Client: What surface does this minibinder cover?

Consultant: A patch of pyridoxamine 5'-phosphate oxidase where strands meet helices and loops, mixing nonpolar side chains with histidines and charged residues. All structures and outcomes here are computed, not measured.

Client: Here is the target: MREKWVMVVKLPKMKRDEVKKLLRDQFLCRIAFKGAEYPYIAPFQYVYREGRLYFHFTDYGRKMKLLENDNRVCVEIEEFHPDLREYNFVSLRGALTVVDDPQERAAAIRQMAEDGRTKLSPNFLAAHGLKREEGWASFTPEKPLVIVKLEPWEELGIKSP

And the starting binder: SAEARREAERKIDFGQRLARQKRRAGELTDEQADAILDILAYIRGDPEITPAAVTFYLYHFLL

Modelled complex:
């Protein structure tokens, strides 16, 4: 029996450059965490920078507890037409680690602010607790954010024929 | 739409209840819970808030 990525229907695999393009173009993902009893899946904003994915978390709550127990995750990123005439699905497996280096942390936060300004609506600001009057200016290295990263990963990209 | 607005407000109500519950359970500090409640009150005043945006907020701060 093949590895756990056995497919019933063969779909074209994405080339590495196609996966990289998807990661640069998208901004939302889903992260599946290893739970104690059930897996936990939730949506997150990410940025792709220098071959890594970066995320911002609160320093408390369920996500942080799950990572303390087992930091291995699966990240799913997708792009598709609503009628599925075209689609790209990417699965990345790896471990999330906290970014402690101040320069790396600041660069990730700056990228998140830049991506937010160019890709996202004010409604997404509210979804992240960022007040509209402050805008993306409130997304600065001085805020108490926990920045986590994913690198390296095992990837699988599947696309429409 | 009025239906989407009502759904967003129901999700905000849920978030407020959950934040207070987590404070009572010791899962949030008073400061954390107060900050979340302040943000939820701010969001309720936004006439263009959507159910999807509230849902994303709940995952970020509470879920």
């Amino acid at each position: 029996m093949r590895e756990k990525w056995v497919m019933v229907v063969k779909l074209p695999k994405m080339k590495r450059d196609e996966v990289k393009k998807l990661l640069r173009d998208q901004f939302l993902c889903r992260i599946a965490f290893k739970g104690a009893e059930y897996p936990y899946i939730a949506p997150f904003q990410y940025v792709y920078r220098e071959g890594r994915l970066y995320f911002h978390f609160t320093d408390y709550g369920r996500k942080m507890k799950l990572l303390e127990n087992d930091n291995r995750v699966c990240v799913e990123i997708e792009e598709f037409h609503p009628d599925l005439r075209e689609y790209n699905f990417v699965s990345l497996r790896g471990a999330l680690t906290v970014v402690d280096d101040p320069q790396e942390r600041a660069a990730a936060i700056r990228q998140m602010a830049e991506d937010g300004r160019t890709k996202l609506s004010p409604n997404f600001l509210a979804a992240h607790g960022l007040k509209r009057e402050e805008g993306w200016a409130s997304f600065t290295p001085e805020k108490p954010l926990v920045i986590v990263k994913l690198e390296p990963w095992e990837e699988l990209g599947i696309k429409s024929p | 739409s009025a239906e989407a607005r009502r759904e967003a407000e129901r999700k905000i109500d849920f978030g407020q209840r959950l934040a207070r519950q987590k404070r009572r359970a010791g899962e949030l500090t008073d400061e954390q819970a107060d900050a979340i409640l302040d943000i939820l009150a701010y969001i309720r005043g936004d006439p263009e808030i959507t159910p999807a945006a509230v849902t994303f907020y709940l995952y970020h701060f509470l879920l």

Suppose someone swaps in I43A and A53L, where the binder touches target A126 and N123 respectively. Is that an upgrade?

Consultant: No, more of a predicted wash against the parent, meaning the best design so far. Binder L53 reaches target N123 and F124, while A43 loses steady contact. The effects may cancel. Only improvements carry forward.

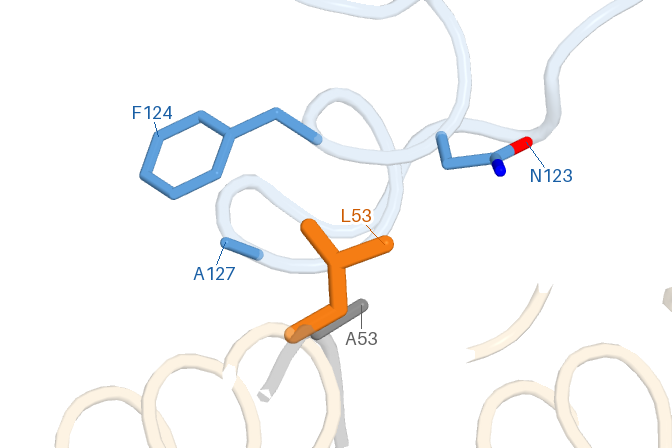
A53L beside target N123, F124 and A127, with the old side chain gray, the new orange and the target blue. Only one of the repeated predictions is pictured each time, with dashes for its possible hydrogen bonds; the discussion ignores those that don't recur across predictions.

Client: Binder F61 lies against target T58, H128 and G129, and its backbone bonds to Y60; binder L63's backbone bonds to target Y40. Verdict on F61P with L63V?

Consultant: Predicted to be severely detrimental, with no reliable placement. Proline may disrupt the third helix, though neither change is isolated.

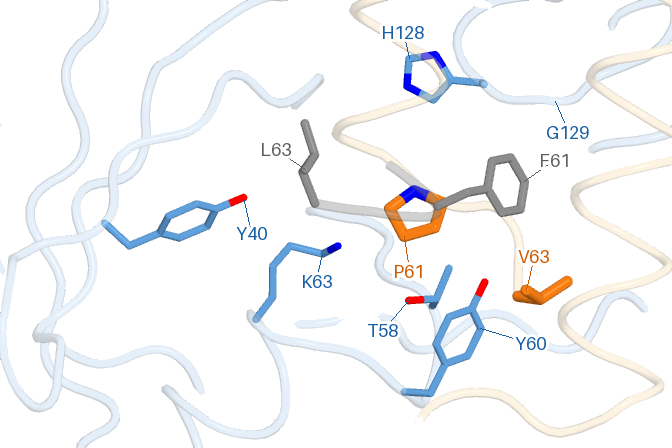
F61P and L63V overlaid on the parent's pose, near target Y40, T58 and H128.

Client: Binder Y59 rests on target A42 and P43, its backbone bonding to K63. Would Y59I bind better or worse?

Consultant: Far worse, the prediction says, and its position is uncertain. A beta-branched side chain may fit both helix and surface less well than the ring.

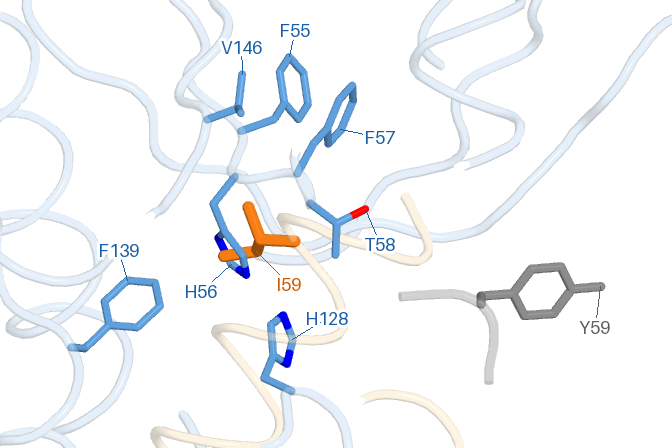
Y59I overlaid on the parent's pose, with target H56, T58 and H128.

Client: Binder I36 grazes target Y60, and L63 has that backbone bond. Are I36L and L63F likely to reinforce the interaction?

Consultant: No, it is predicted to stay as is. Binder L36 still grazes Y60, and F63 only brushes target Y40 and R62, apparently burying little.

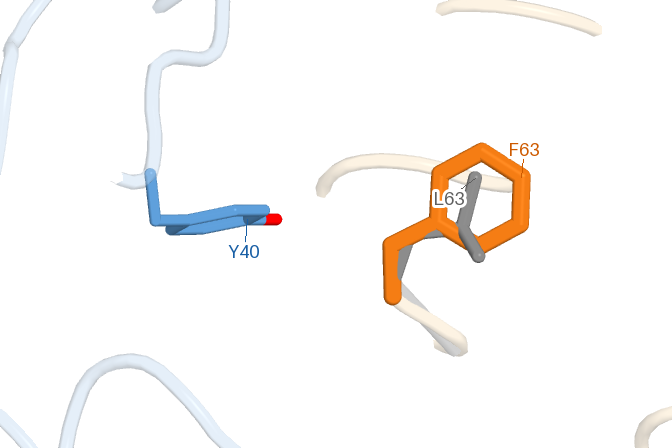
L63F beside target Y40.

Client: Binder I43 meets target A126, while F56 nestles among target L28, P43, F44, F124 and A127. Sort I43F with F56Y: stronger, weaker or no change?

Consultant: No change in predicted binding. Binder F43 keeps its contact and Y56 hydrogen-bonds to the target's Q45 backbone, perhaps only repaying the cost of burying a hydroxyl.

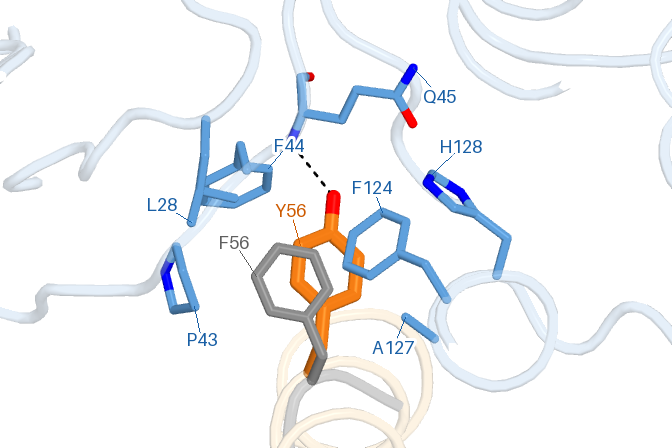
F56Y among target P43, F44, Q45 and F124.

Client: Suppose we swap in Q32E and Y59T, where the binder touches target Y60 and the A42–P43 pair respectively. An upgrade?

Consultant: No, a large predicted downgrade, without a dependable pose. Both trials replacing Y59 fare badly, suggesting its ring matters, although Q32E may contribute.

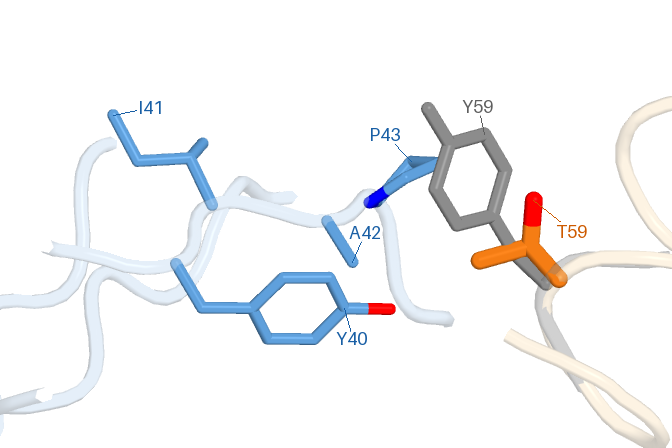
Y59T overlaid on the parent's pose, near target Y40, A42 and P43.

Client: Binder A53 touches target N123, and Y57 touches target A127 and G129. Verdict on A53S with Y57W?

Consultant: Detrimental, as modelled, with no trustworthy contacts to read. Tryptophan may be too bulky, or serine may weaken the helix.

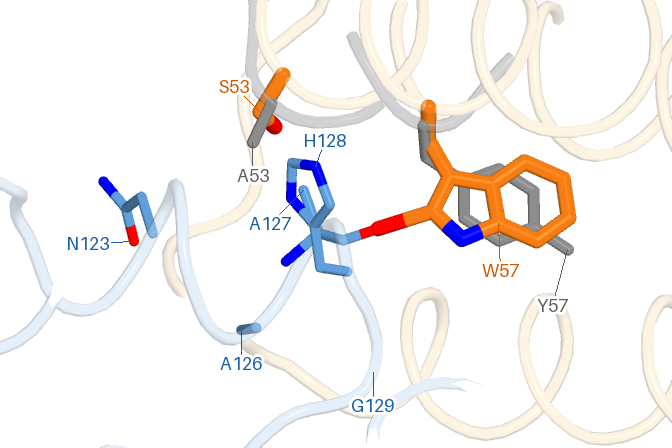
Y57W and A53S near target N123, A127 and G129.

Client: In the second helix, binder Y42 leans on target K131 and hydrogen-bonds to E133 and the R132 backbone. Would Y42D bind better or worse?

Consultant: Neither; predicted binding is about the same. Binder D42 keeps the K131 contact without those bonds. They may be worth little where water competes for them.

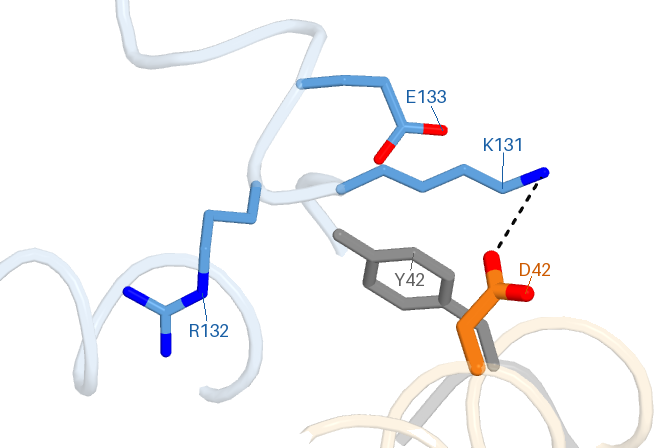
Y42D beside target K131, R132 and E133.

Client: Is the interaction likely to be reinforced by Y42F at that same site, plus Q32N where the binder meets target Y60?

Consultant: No, it is expected to stay level. Binder N32 still meets Y60 and F42 still meets K131, so the tyrosine's hydrogen bonds again look dispensable.

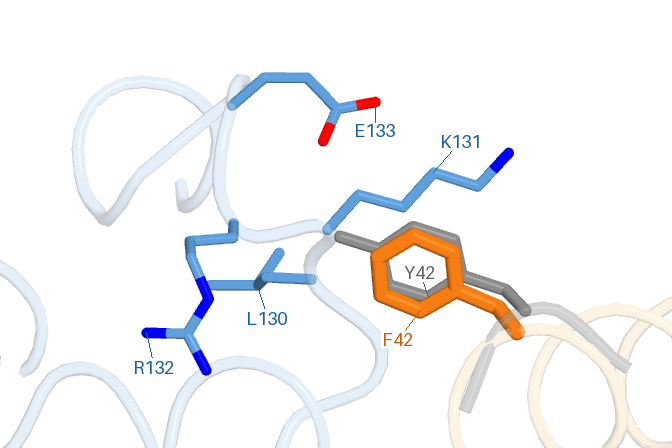
Y42F beside target L130 through E133.

Client: Binder F56 fills the nonpolar pocket around target P43 and F124, and L63 bonds to target Y40. Is F56P with L63M stronger, weaker or unchanged?

Consultant: Much weaker in the prediction, with no convincing pose. Proline probably both vacates the pocket and distorts the helix, though L63M's share is unknown.

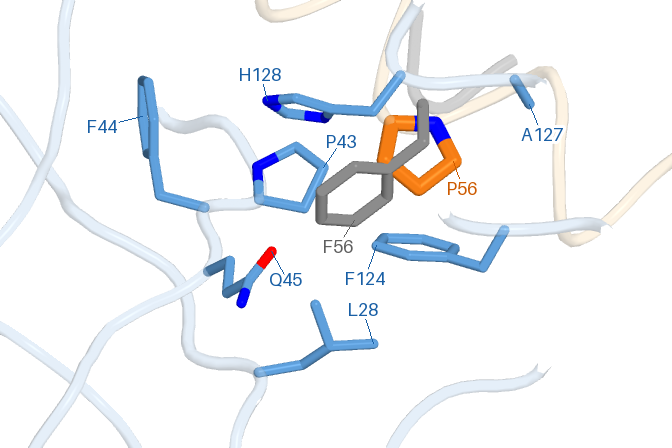
F56P among target L28, P43, F44 and F124.

Client: Suppose someone makes Y57F alone, where the binder's tyrosine touches target A127 and G129. An upgrade?

Consultant: Yes, a large predicted upgrade, and it becomes the parent. Binder F57 rests on target A127, and no added contact explains the gain. Possibly the hydroxyl is costly to bury against these small residues.

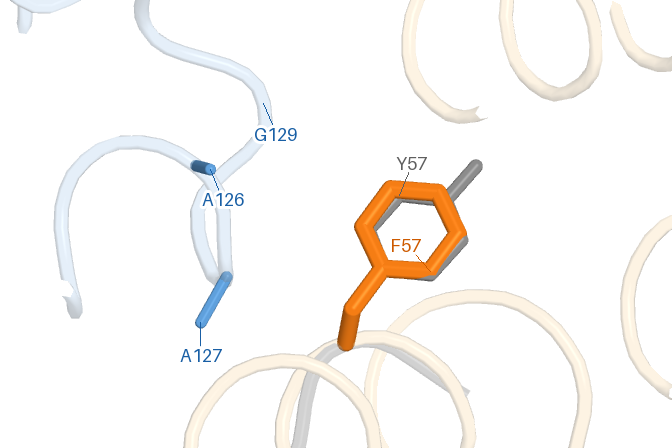
Y57F beside target A126, A127 and G129.

Client: In this parent, binder I39 touches target G129, and H60 touches target H56, F57 and T58. Verdict on I39F with H60K?

Consultant: Beneficial by prediction, so both carry forward. Binder F39 spreads across target A126, G129 and L130, while K60 hydrogen-bonds to target H56 and H128. Broader packing, lysine's reach to the histidines, or both could be responsible.

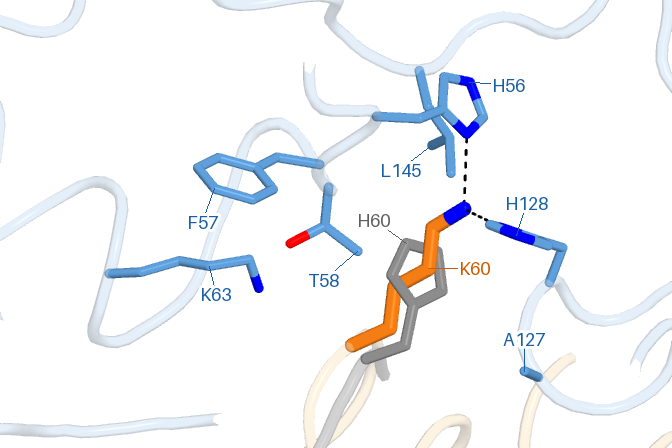
H60K among target H56, T58, K63 and H128.

Client: Binder A52 has no lasting contact, and F56 occupies its pocket. Would A52G with F56M bind better or worse?

Consultant: Better, as computed, making this the parent. Binder G52 also lacks steady contact, while M56 touches target L28, P43, F124 and A127. Flexible methionine may settle in more comfortably, but the credit belongs to the pair.

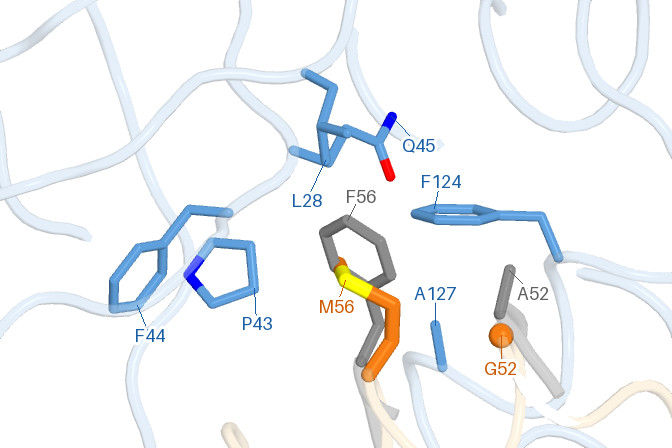
F56M and A52G with target L28, P43, F124 and A127.

Client: With binder M56 in that pocket and K60 bonded to both target histidines, are M56Y and K60M likely to reinforce the interaction?

Consultant: No, they are predicted to undermine it. Binder Y56 keeps the same neighbors, but M60 lies against target H56 and F57 without hydrogen bonds. Losing those is a plausible cause, though tyrosine may also cost something.

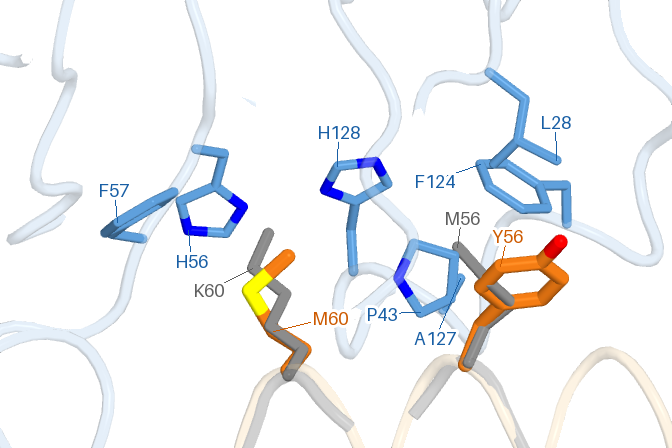
M56Y and K60M near target P43, H56, F124 and H128.

Client: Binder F57 now touches target G129. Which bin for F57V: stronger, weaker or no change?

Consultant: A weaker predicted binder. V57 touches target A126 instead, and binder K60 loses its bond to target H128. Valine may be too short to keep the helix seated the same way.

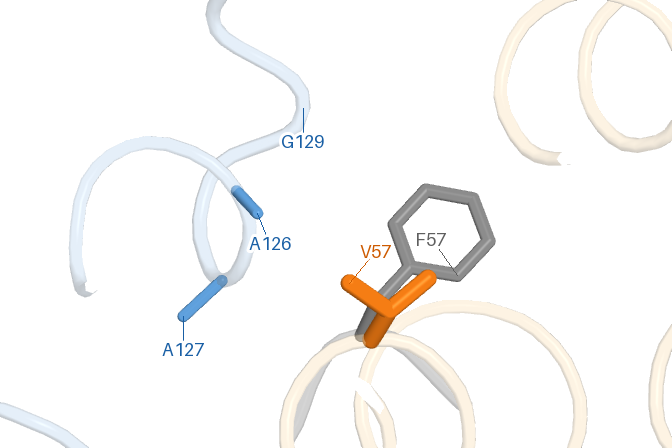
F57V beside target A126, A127 and G129.

Client: Suppose K60W replaces the binder lysine bridging target H56 and H128. An upgrade?

Consultant: No, a predicted downgrade. Tryptophan touches target F44, Q45, H56, F124, A127 and H128 and bonds to the P43 backbone. That wider contact apparently cannot replace the bonds to the histidines.

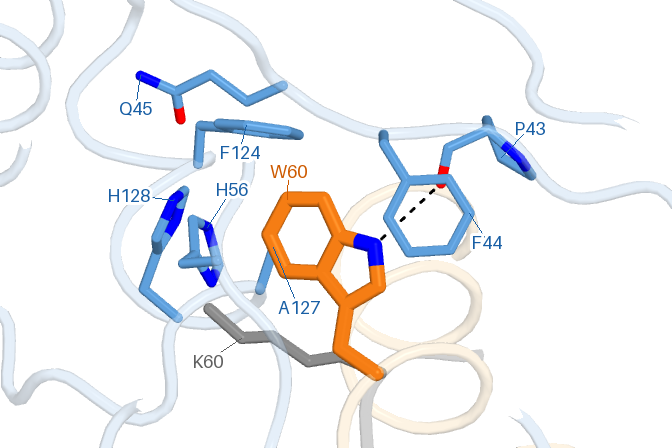
K60W among target P43, F44, H56 and H128.

Client: Verdict on K60A at that same bridge, with F61Y where the binder meets target T58, H128 and G129?

Consultant: Detrimental in the prediction. Binder Y61 keeps those neighbors and bonds to the H128 backbone, but A60 hardly reaches the target. The missing lysine is again the likely cause, though not isolated here.

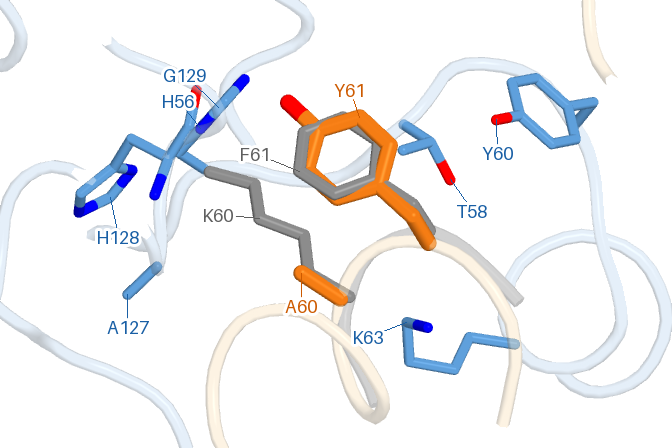
F61Y and K60A near target H56, T58, H128 and G129.

Client: Which design comes out best?

Consultant: The one carrying I39F, A52G, F56M, Y57F and H60K, predicted to bind far better than the start: SAEARREAERKIDFGQRLARQKRRAGELTDEQADAILDFLAYIRGDPEITPGAVTMFLYKFLL

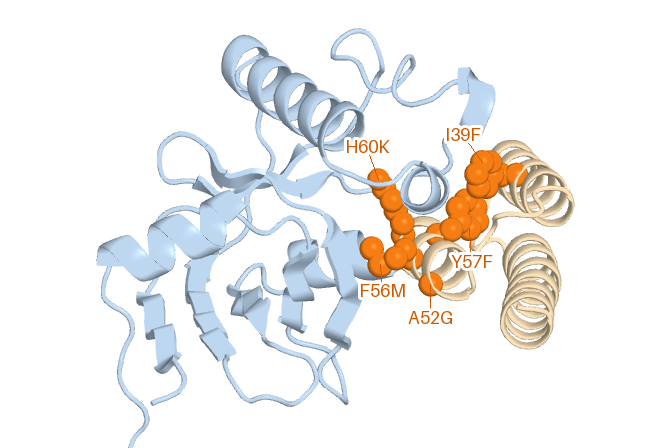
The final complex, with the target pale blue, the binder pale orange and changed side chains as orange spheres.

Client: What does this target want from a binder?

Consultant: The predictions favor an interface carried by the binder's third helix. Position 57 prefers phenylalanine to tyrosine or valine, the clearest single lesson. Position 56 suits a nonpolar side chain such as methionine against target P43 and F124, and 60 suits lysine reaching target H56 and H128. Binder Y59 and F61 are best kept aromatic. From the second helix, F39 covers the target loop around G129, though its benefit is seen only alongside K60. Binder positions 42 and 43 appear tolerant.

The predictions argue against proline in the third helix, beta-branched residues at 57 or 59, and trading the lysine's hydrogen bonds for bulk.